# Mutating a nanobody against a Rhodospirillales polymerase nucleotidyl transferase domain-containing protein

Target, a polymerase nucleotidyl transferase domain-containing protein from Rhodospirillales (possibly a single domain of it): MNHGLTPSHITIIADVLAPFALQIERVGLFGSRATGTQKPGSDIDLVLYGPLTEAMVDRLWTRFTESLLPVSVDVVAYALIQWPALQRHIDSTMLPLLSQQDLIRLGQKAA

Starting nanobody, numbered sequentially rather than by an antibody scheme: QVQLVESGGGLVQAGGSLRLSCAASGLNFSRYAMGWFRQAPGKEREFVAAINHRGTTEYADSVKGRFTISRDNSKNTQYLQMNSLKPEDTAVYYCAASRRRRINDLNSYAYWGQGTQVTVSS

A model of the two together, with the target as the first chain:
């Protein structure tokens, strides 16, 4: 499955997430990039696993908005989802992107 | 904790009106698209109306011209004005919130209210 993200895009994502690396157990893609149906301008739909709060998600939204990514990033914290069918949709389509170890390693590299 | 709380449901005769409200807490309301979905007994939950963070609206074809969605960011509240109600509008109405762009898609919404019953008698 080709999600259309370059190594540079993945590095930027990891940099944005790095301040919360200890709260992020793993990062997945869902939506069009997870199913290979994306267009060049499609959003990046990220699901974050771990004990994240809404305040952290709101902060990440700001950090992604200020980043150099050329497309919008939608962030969903799996633990905060209140709709079981969305959870099942993510579970059935999610494409793993980054582990916690990846975030720690890439965050150190970018520093 | 994110909470969405609907109010304003009830029993109304066909041709009547109701106004639903949804108060949100625990989120930065102005950054969210807000939606209304409904579910009648034995049916799938379906899109009714949504309003994005910029105020752009979308409606299901079955409610266009009769329902109006709005938001008041100073009160962290969205509203659904339902006019010319029909028995087929009978359902539980759910408030939902999302940051994603496809606001007519049920799977865009991570946060949901408990629902409010609307019953339209003939």
């Amino acid at each position: 499955m080709n999600h259309g993200l370059t190594p540079s895009h993945i590095t930027i994502i990891a940099d944005v997430l790095a301040p919360f690396a200890l709260q992020i157990e793993r990062v997945g893609l869902f939506g069009s990039r997870a199913t290979g149906t994306q267009k060049p301008g499609s959003d990046i739909d990220l699901v974050l696993y771990g004990p994240l709060t809404e305040a952290m998600v709101d902060r990440l939204w700001t950090r992604f908005t200020e980043s150099l990514l050329p497309v919008s990033v939608d962030v969903v914290a799996y633990a905060l989802i209140q709709w079981p069918a969305l959870q099942r949709h993510i579970d059935s389509t999610m494409l793993p992107l980054l582990s916690q170890q990846d975030l720690i390693r890439l965050g150190q590299k970018a520093a | 904790q994110v909470q969405l709380v609907e109010s304003g449901g009830g029993l109304v005769q066909a041709g009547g009106s109701l106004r639903l409200s949804c108060a949100a807490s625990g989120l930065n309301f102005s950054r969210y698209a807000m939606g209304w979905f409904r579910q009648a007994p034995g049916k799938e939950r379906e899109f009714v109306a949504a309003i994005n963070h910029r105020g752009t609206t979308e409606y299901a074809d079955s409610v266009k011209g009769r329902f109006t969605i709005s938001r008041d960011n100073s009160k962290n509240t969205q509203y659904l004005q339902m006019n010319s109600l029909k028995p087929e509008d009978t359902a539980v109405y759910y408030c939902a919130a999302s940051r994603r762009r496809r606001i007519n898609d049920l799977n865009s919404y991570a946060y949901w209210g408990q629902g409010t019953q609307v019953t339209v008698s003939s």

All structures and binding changes were computed, and none was confirmed by measurement.

## Step 1: p.Arg99Lys/p.Tyr109Ser

In the binder's CDR3, Arg99 formed salt bridges with target Glu54 and Asp58 and lay against Trp61, while Tyr109 grazed target Trp83 and Leu86. The mutations probably left the binder holding the target far less tightly. The variant could not be placed reliably. Lysine kept the charge, so arginine's reach and broad tip may have mattered, though losing the tyrosine could also have contributed.

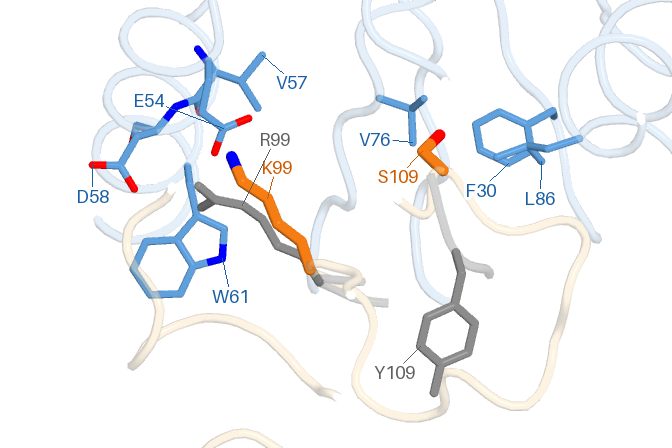
p.Arg99Lys/p.Tyr109Ser overlaid on the earlier pose near target Glu54, Asp58, Trp61 and Leu86, with old side chains gray, new ones orange and target residues blue. Dashes in these pictures mark polar contacts in a single prediction; the discussion ignores those that don't recur across predictions.

## Step 2: p.Arg31Asn/p.Arg99Asn

Binder Arg31, in CDR1, paired with target Asp58, hydrogen-bonded to its backbone and to Thr62, and touched Trp61. Binder Arg99 shared Asp58 and Trp61. The variant's predicted grip loosened sharply. No dependable pose emerged, plausibly because short, neutral asparagines left this acidic helix without its charged partners.

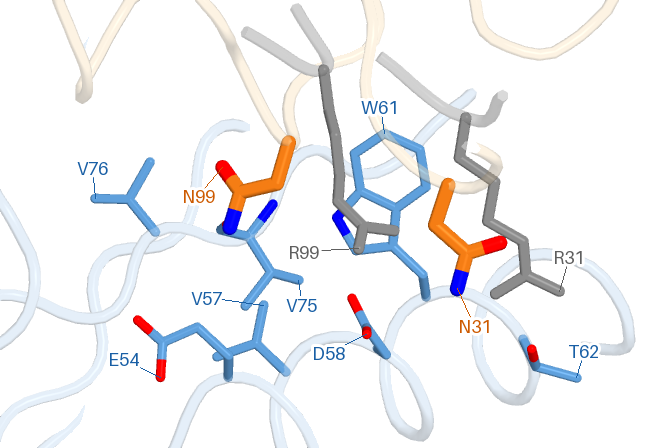
p.Arg31Asn/p.Arg99Asn beside target Glu54, Asp58, Trp61 and Thr62.

## Step 3: p.Gly26Ser/p.Arg101Val

Binder Gly26 (CDR1) brushed target Glu54, and binder Arg101 (CDR3) made a salt bridge with Asp43 in a target loop. As a result of the mutations, much predicted affinity was lost. The binding position became uncertain. Valine could not pair with an aspartate, a likely cost, though the glycine mutation was not separated from it.

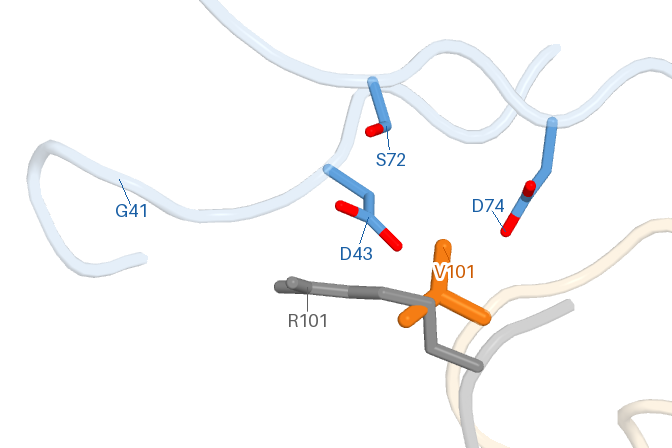
p.Arg101Val near target Asp43, Ser72 and Asp74.

## Step 4: p.Arg31Tyr

Binder Arg31, the partner of target Asp58, Trp61 and Thr62, was changed alone. The mutation was informative because it severely impaired modelled binding. No trustworthy complex was found, suggesting that a bulky neutral ring could not replace a flexible cation beside Asp58.

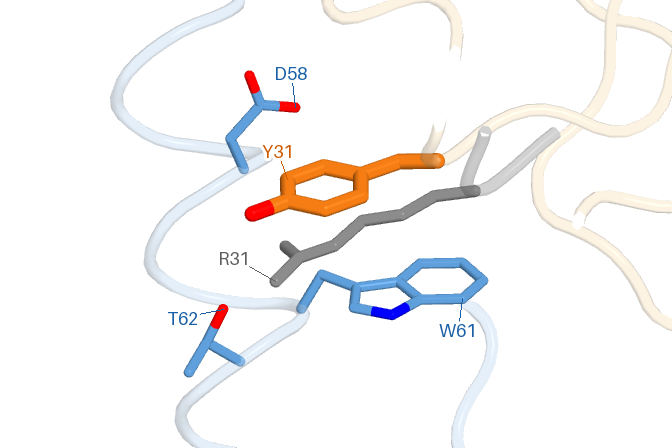
p.Arg31Tyr beside target Asp58, Trp61 and Thr62.

## Step 5: p.Gly26Ala/p.Tyr111Glu

Binder Gly26 lay at the edge of target Glu54. Binder Tyr111 (CDR3) hydrogen-bonded to that glutamate and rested against it, Leu80 and Gln82. According to the prediction, the pair made the binder much worse at holding the target. The pose was unresolved. A carboxylate facing Glu54 would be repelled and would lack the ring's surface, although Ala26 may have shared the blame.

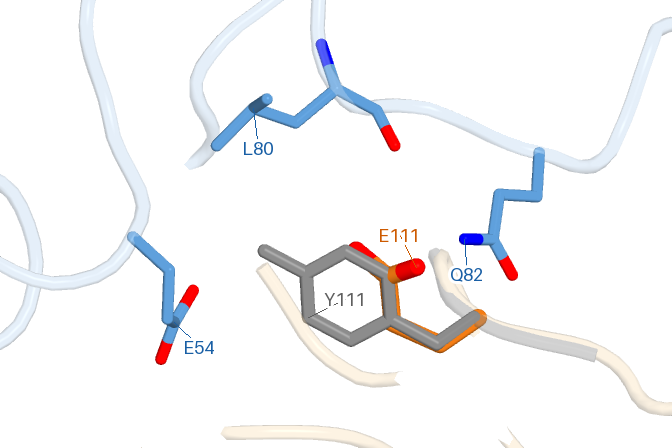
p.Tyr111Glu overlaid on the earlier pose near target Glu54, Leu80 and Gln82.

## Step 6: p.Arg101Tyr

Binder Arg101, paired with target Asp43, was this time mutated alone. The complex was expected to form far less readily. Tyr101 leaned on target Ser72 and left Asp43, while binder Arg99 gained contact with Asp58. These contacts apparently could not make up for the missing salt bridge.

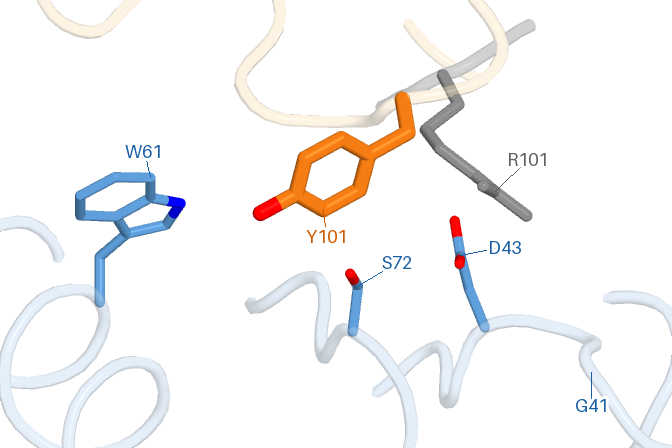
p.Arg101Tyr near target Asp43, Trp61 and Ser72.

## Step 7: p.Tyr32Phe/p.Leu106Pro

Binder Tyr32 (CDR1) hydrogen-bonded to target Glu54, and binder Leu106 (CDR3) sat against target Trp83. The mutations probably left the binder holding the target more tightly, and the variant became the running best. Pro106 still met Trp83, Phe32 only skimmed Glu54, and binder Arg31 lost touch with Trp61. The contacts did not explain the gain. Proline may have stiffened the loop, but neither mutation was tested alone.

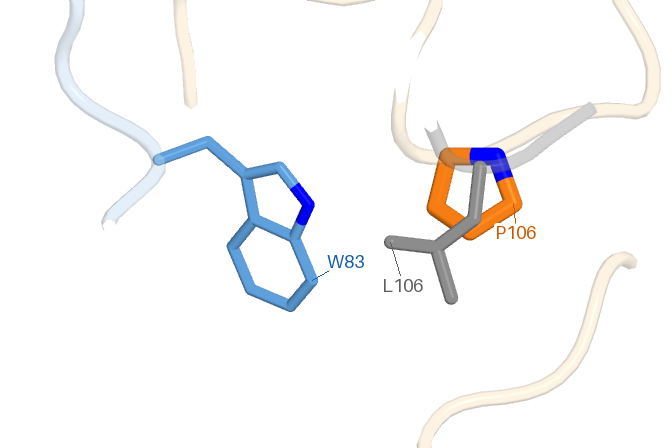
p.Leu106Pro beside target Trp83.

## Step 8: p.Arg99Phe/p.Asn107Gly

In the running best, Arg99 bridged target Glu54 and Asp58 and touched Val57 and Trp61, while Asn107 (CDR3) hydrogen-bonded to target Trp83. The variant's computed grip loosened greatly. It had no reliable placement. Phenylalanine offered the acids no charge, and glycine may have slackened the loop as well as removing a hydrogen bond.

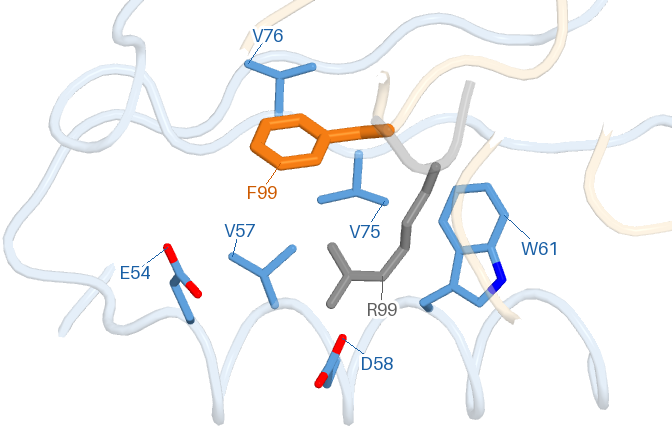
p.Arg99Phe near target Glu54, Val57, Asp58 and Trp61.

## Step 9: p.Arg101Lys/p.Ala110Val

Binder Arg101 paired with target Asp43, and binder Ala110 (CDR3) made a backbone-to-backbone hydrogen bond with target Gln82. As a result of the mutations, predicted affinity was gained, and both were carried forward. Lys101 kept the salt bridge and added a hydrogen bond to target Ser72. Val110 kept its backbone bond and reached target Val76, Leu80 and Ile81, though binder Val2 lost its own bond to Gln82. Either the extra polar contact or better filling of the hydrophobic patch could have been responsible.

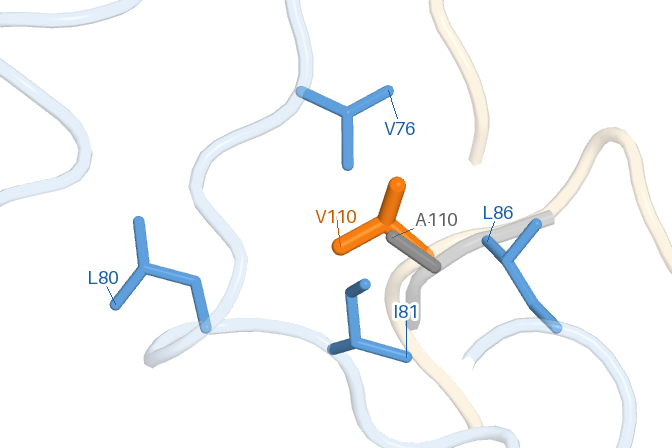
p.Ala110Val among target Val76, Leu80, Ile81 and Leu86.

## Step 10: p.Asn107Leu

Binder Asn107 offered a hydrogen bond to target Trp83. Its replacement was informative because it improved modelled binding, giving a new running best. Leu107 nestled against target Trp83, Ala85, Leu86 and His89. At target Gln82, binder Val2 regained its backbone bond and binder Trp112 lost a contact. Covering this largely nonpolar surface was probably worth more than the asparagine's bond.

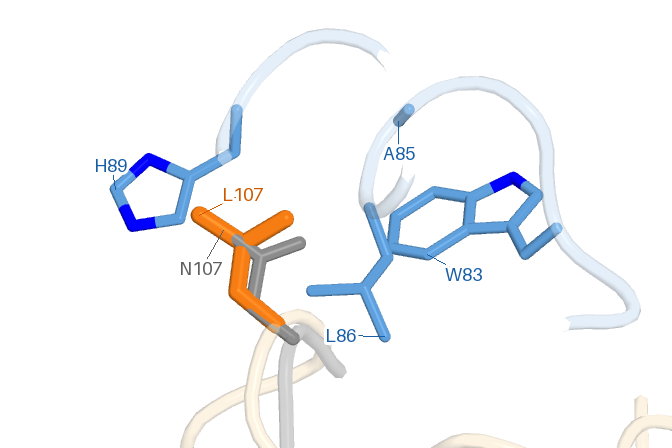
p.Asn107Leu among target Trp83, Ala85, Leu86 and His89.

## Step 11: p.Arg99Ala

Binder Arg99 still linked target Glu54 and Asp58 and lay along Trp61. According to the prediction, alanine made the binder worse at holding the target. Ala99 retained only Trp61, and binder Leu27 parted from Glu54. As a single mutation, this showed that the arginine contributed, most likely through its salt bridges.

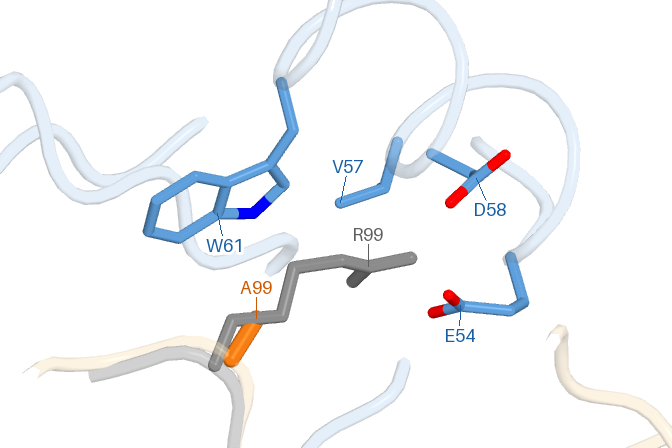
p.Arg99Ala near target Glu54, Asp58 and Trp61.

## Step 12: p.Arg99Phe/p.Tyr111His

Binder Arg99 and Tyr111 both engaged target Glu54, with the arginine also meeting Asp58 and Trp61, and the tyrosine Leu80 and Gln82. With both mutated, the complex was expected to form much less readily. No convincing arrangement was found, perhaps because Glu54 lost its salt bridge and the tyrosine hydroxyl together.

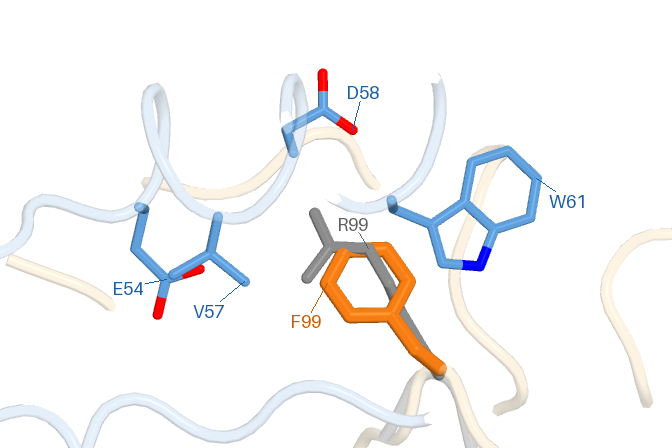
p.Arg99Phe beside target Glu54, Val57, Asp58 and Trp61.

## Step 13: p.Leu27Lys/p.Val110Tyr

Binder Leu27 (CDR1) rested on target Glu54. Binder Val110 touched target Val76 and Ile81 and bonded to the Gln82 backbone. The mutations probably left the binder holding the target far less tightly. Lys27 paired with target Glu54 and Asp58, but binder Arg31 lost Asp58. Tyr110 hydrogen-bonded to target Asp74 and touched Val76 and Leu86, while both it and binder Val2 lacked the bond to Gln82. The new contacts seemed to displace established ones, with the large ring possibly prying the backbones apart.

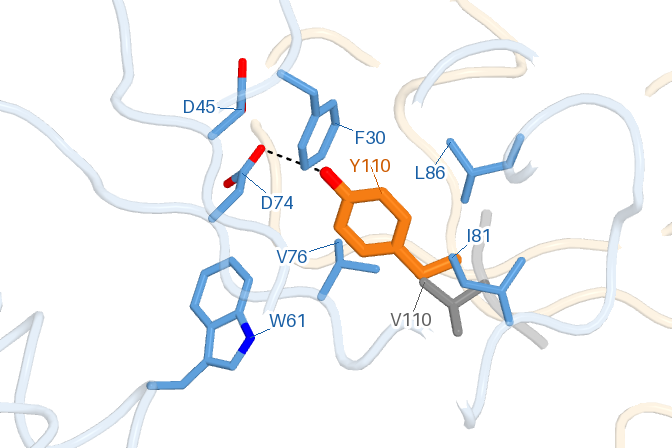
p.Val110Tyr among target Asp74, Val76, Ile81 and Leu86.

## Step 14: p.Asn28His/p.Arg99Leu

Binder Asn28 (CDR1) grazed target Asp58, and binder Arg99 engaged Glu54, Asp58 and Trp61. The variant's predicted grip loosened markedly. His28 stayed peripheral, Leu99 kept only Trp61, and binder Leu27 left Glu54. The missing salt bridges likely mattered, but the contacts did not explain why the loss exceeded that with alanine.

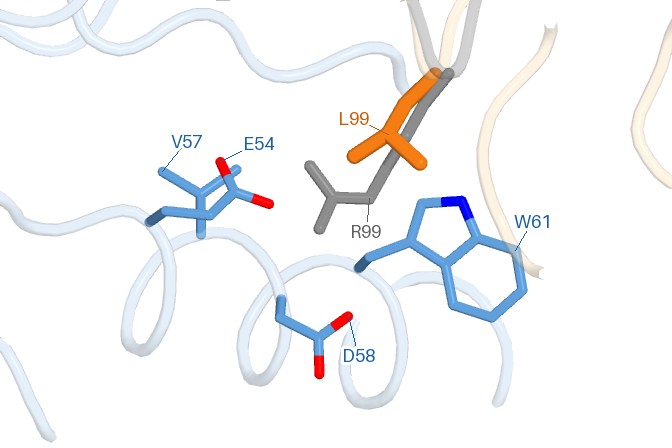
p.Arg99Leu near target Glu54, Asp58 and Trp61.

## Step 15: p.Arg100Val/p.Leu107Arg

Binder Arg100 (CDR3) formed salt bridges with Asp45 and Asp74 on the target's strands and lay against Phe30. Binder Leu107 covered target Trp83, Ala85, Leu86 and His89. As a result of the mutations, a great deal of predicted affinity was lost. Val100 touched Trp61 and Asp74 without charge pairing, and Arg107 reached only His89. Binder Lys101 also lost its bridge to Asp43, Leu27 left Glu54, and Tyr111 left Leu80. Each site appeared mismatched, with a hydrophobic group among acids and a charge on a nonpolar patch.

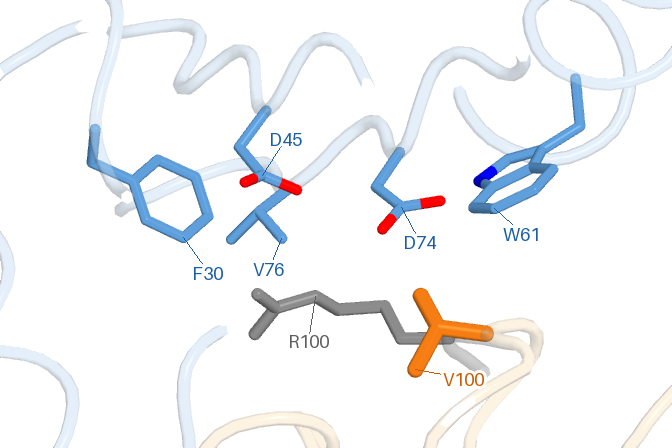
p.Arg100Val near target Phe30, Asp45, Trp61 and Asp74.

## Step 16: p.Arg31Lys/p.Pro106Ser

Binder Arg31 paired with target Asp58 and hydrogen-bonded to Thr62, while binder Pro106 lay against target Trp83. The pair was informative because it scarcely moved modelled binding, and the running best stayed unchanged. Lys31 kept the salt bridge but not the Thr62 bond, Ser106 only brushed Trp83, and binder Leu27 left Glu54. Charge seemed the main requirement at position 31, and proline did not appear essential at 106.

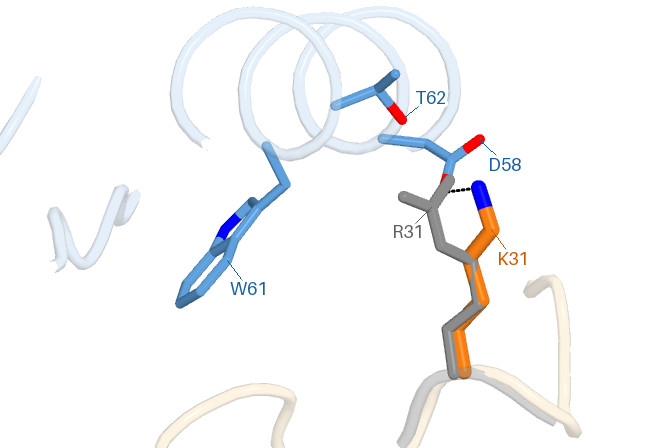
p.Arg31Lys beside target Asp58, Trp61 and Thr62.

## Step 17: p.Arg31Lys/p.Arg99Asp

Binder Arg31 and Arg99 both paired with target Asp58, and Arg99 also with Glu54. According to the prediction, these mutations made the binder far worse at holding the target. No pose could be trusted. Since Lys31 had been tolerated in step 16, the likelier cause was Asp99, which would face acids with a like charge.

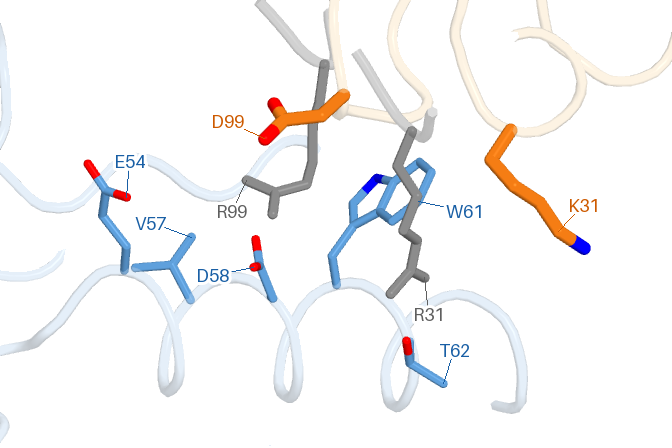
p.Arg31Lys/p.Arg99Asp near target Glu54, Asp58, Trp61 and Thr62.

## Step 18: p.Val110Leu

Binder Val110 sat against target Val76 and Ile81 and bonded to the Gln82 backbone. With leucine there, the complex was expected to form less readily. Leu110 kept the bond and Ile81 but traded Val76 for Leu80. The compact, branched valine apparently fitted better than a longer side chain.

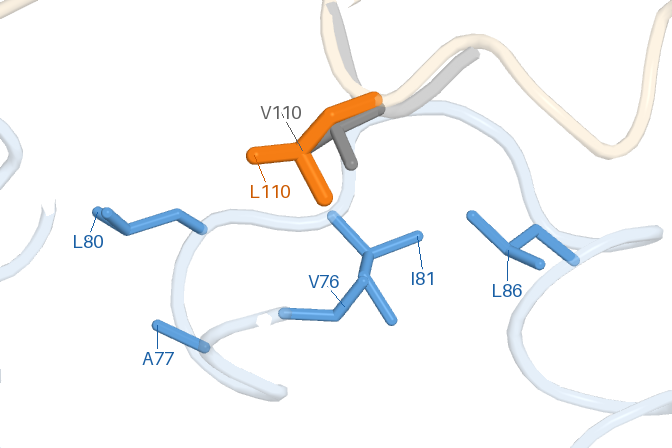
p.Val110Leu among target Val76, Leu80, Ile81 and Leu86.

## The best design and what the target wanted

The best design came from step 10 and carried p.Tyr32Phe/p.Arg101Lys/p.Leu106Pro/p.Asn107Leu/p.Ala110Val. It was predicted to bind far better than the start, with a confidently modelled interface.

Final sequence: QVQLVESGGGLVQAGGSLRLSCAASGLNFSRFAMGWFRQAPGKEREFVAAINHRGTTEYADSVKGRFTISRDNSKNTQYLQMNSLKPEDTAVYYCAASRRKRINDPLSYVYWGQGTQVTVSS

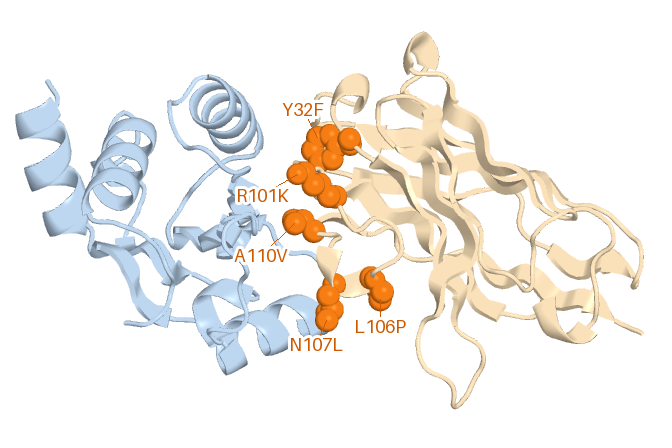
The final complex, with the target pale blue, the binder pale orange and the side chains that differ from the start shown as orange spheres.

The predictions favored positive binder side chains facing the target's acids: arginine or lysine at 31 for Asp58, arginine at 99 for Glu54 and Asp58, and lysine or arginine at 101 for Asp43. They also favored keeping Arg100 by target Asp45 and Asp74, and Tyr111 by Glu54 and Leu80, although these were changed only alongside other mutations.

On the target's nonpolar surface, they favored leucine at binder position 107, over Trp83 and Leu86, and valine at 110, against Val76 and Ile81, with its backbone bond to Gln82 intact. Binder positions 32 and 106 appeared more tolerant. They disfavored neutral or acidic residues at the charged positions, side chains larger than valine at 110 and, less certainly, a charge at 107.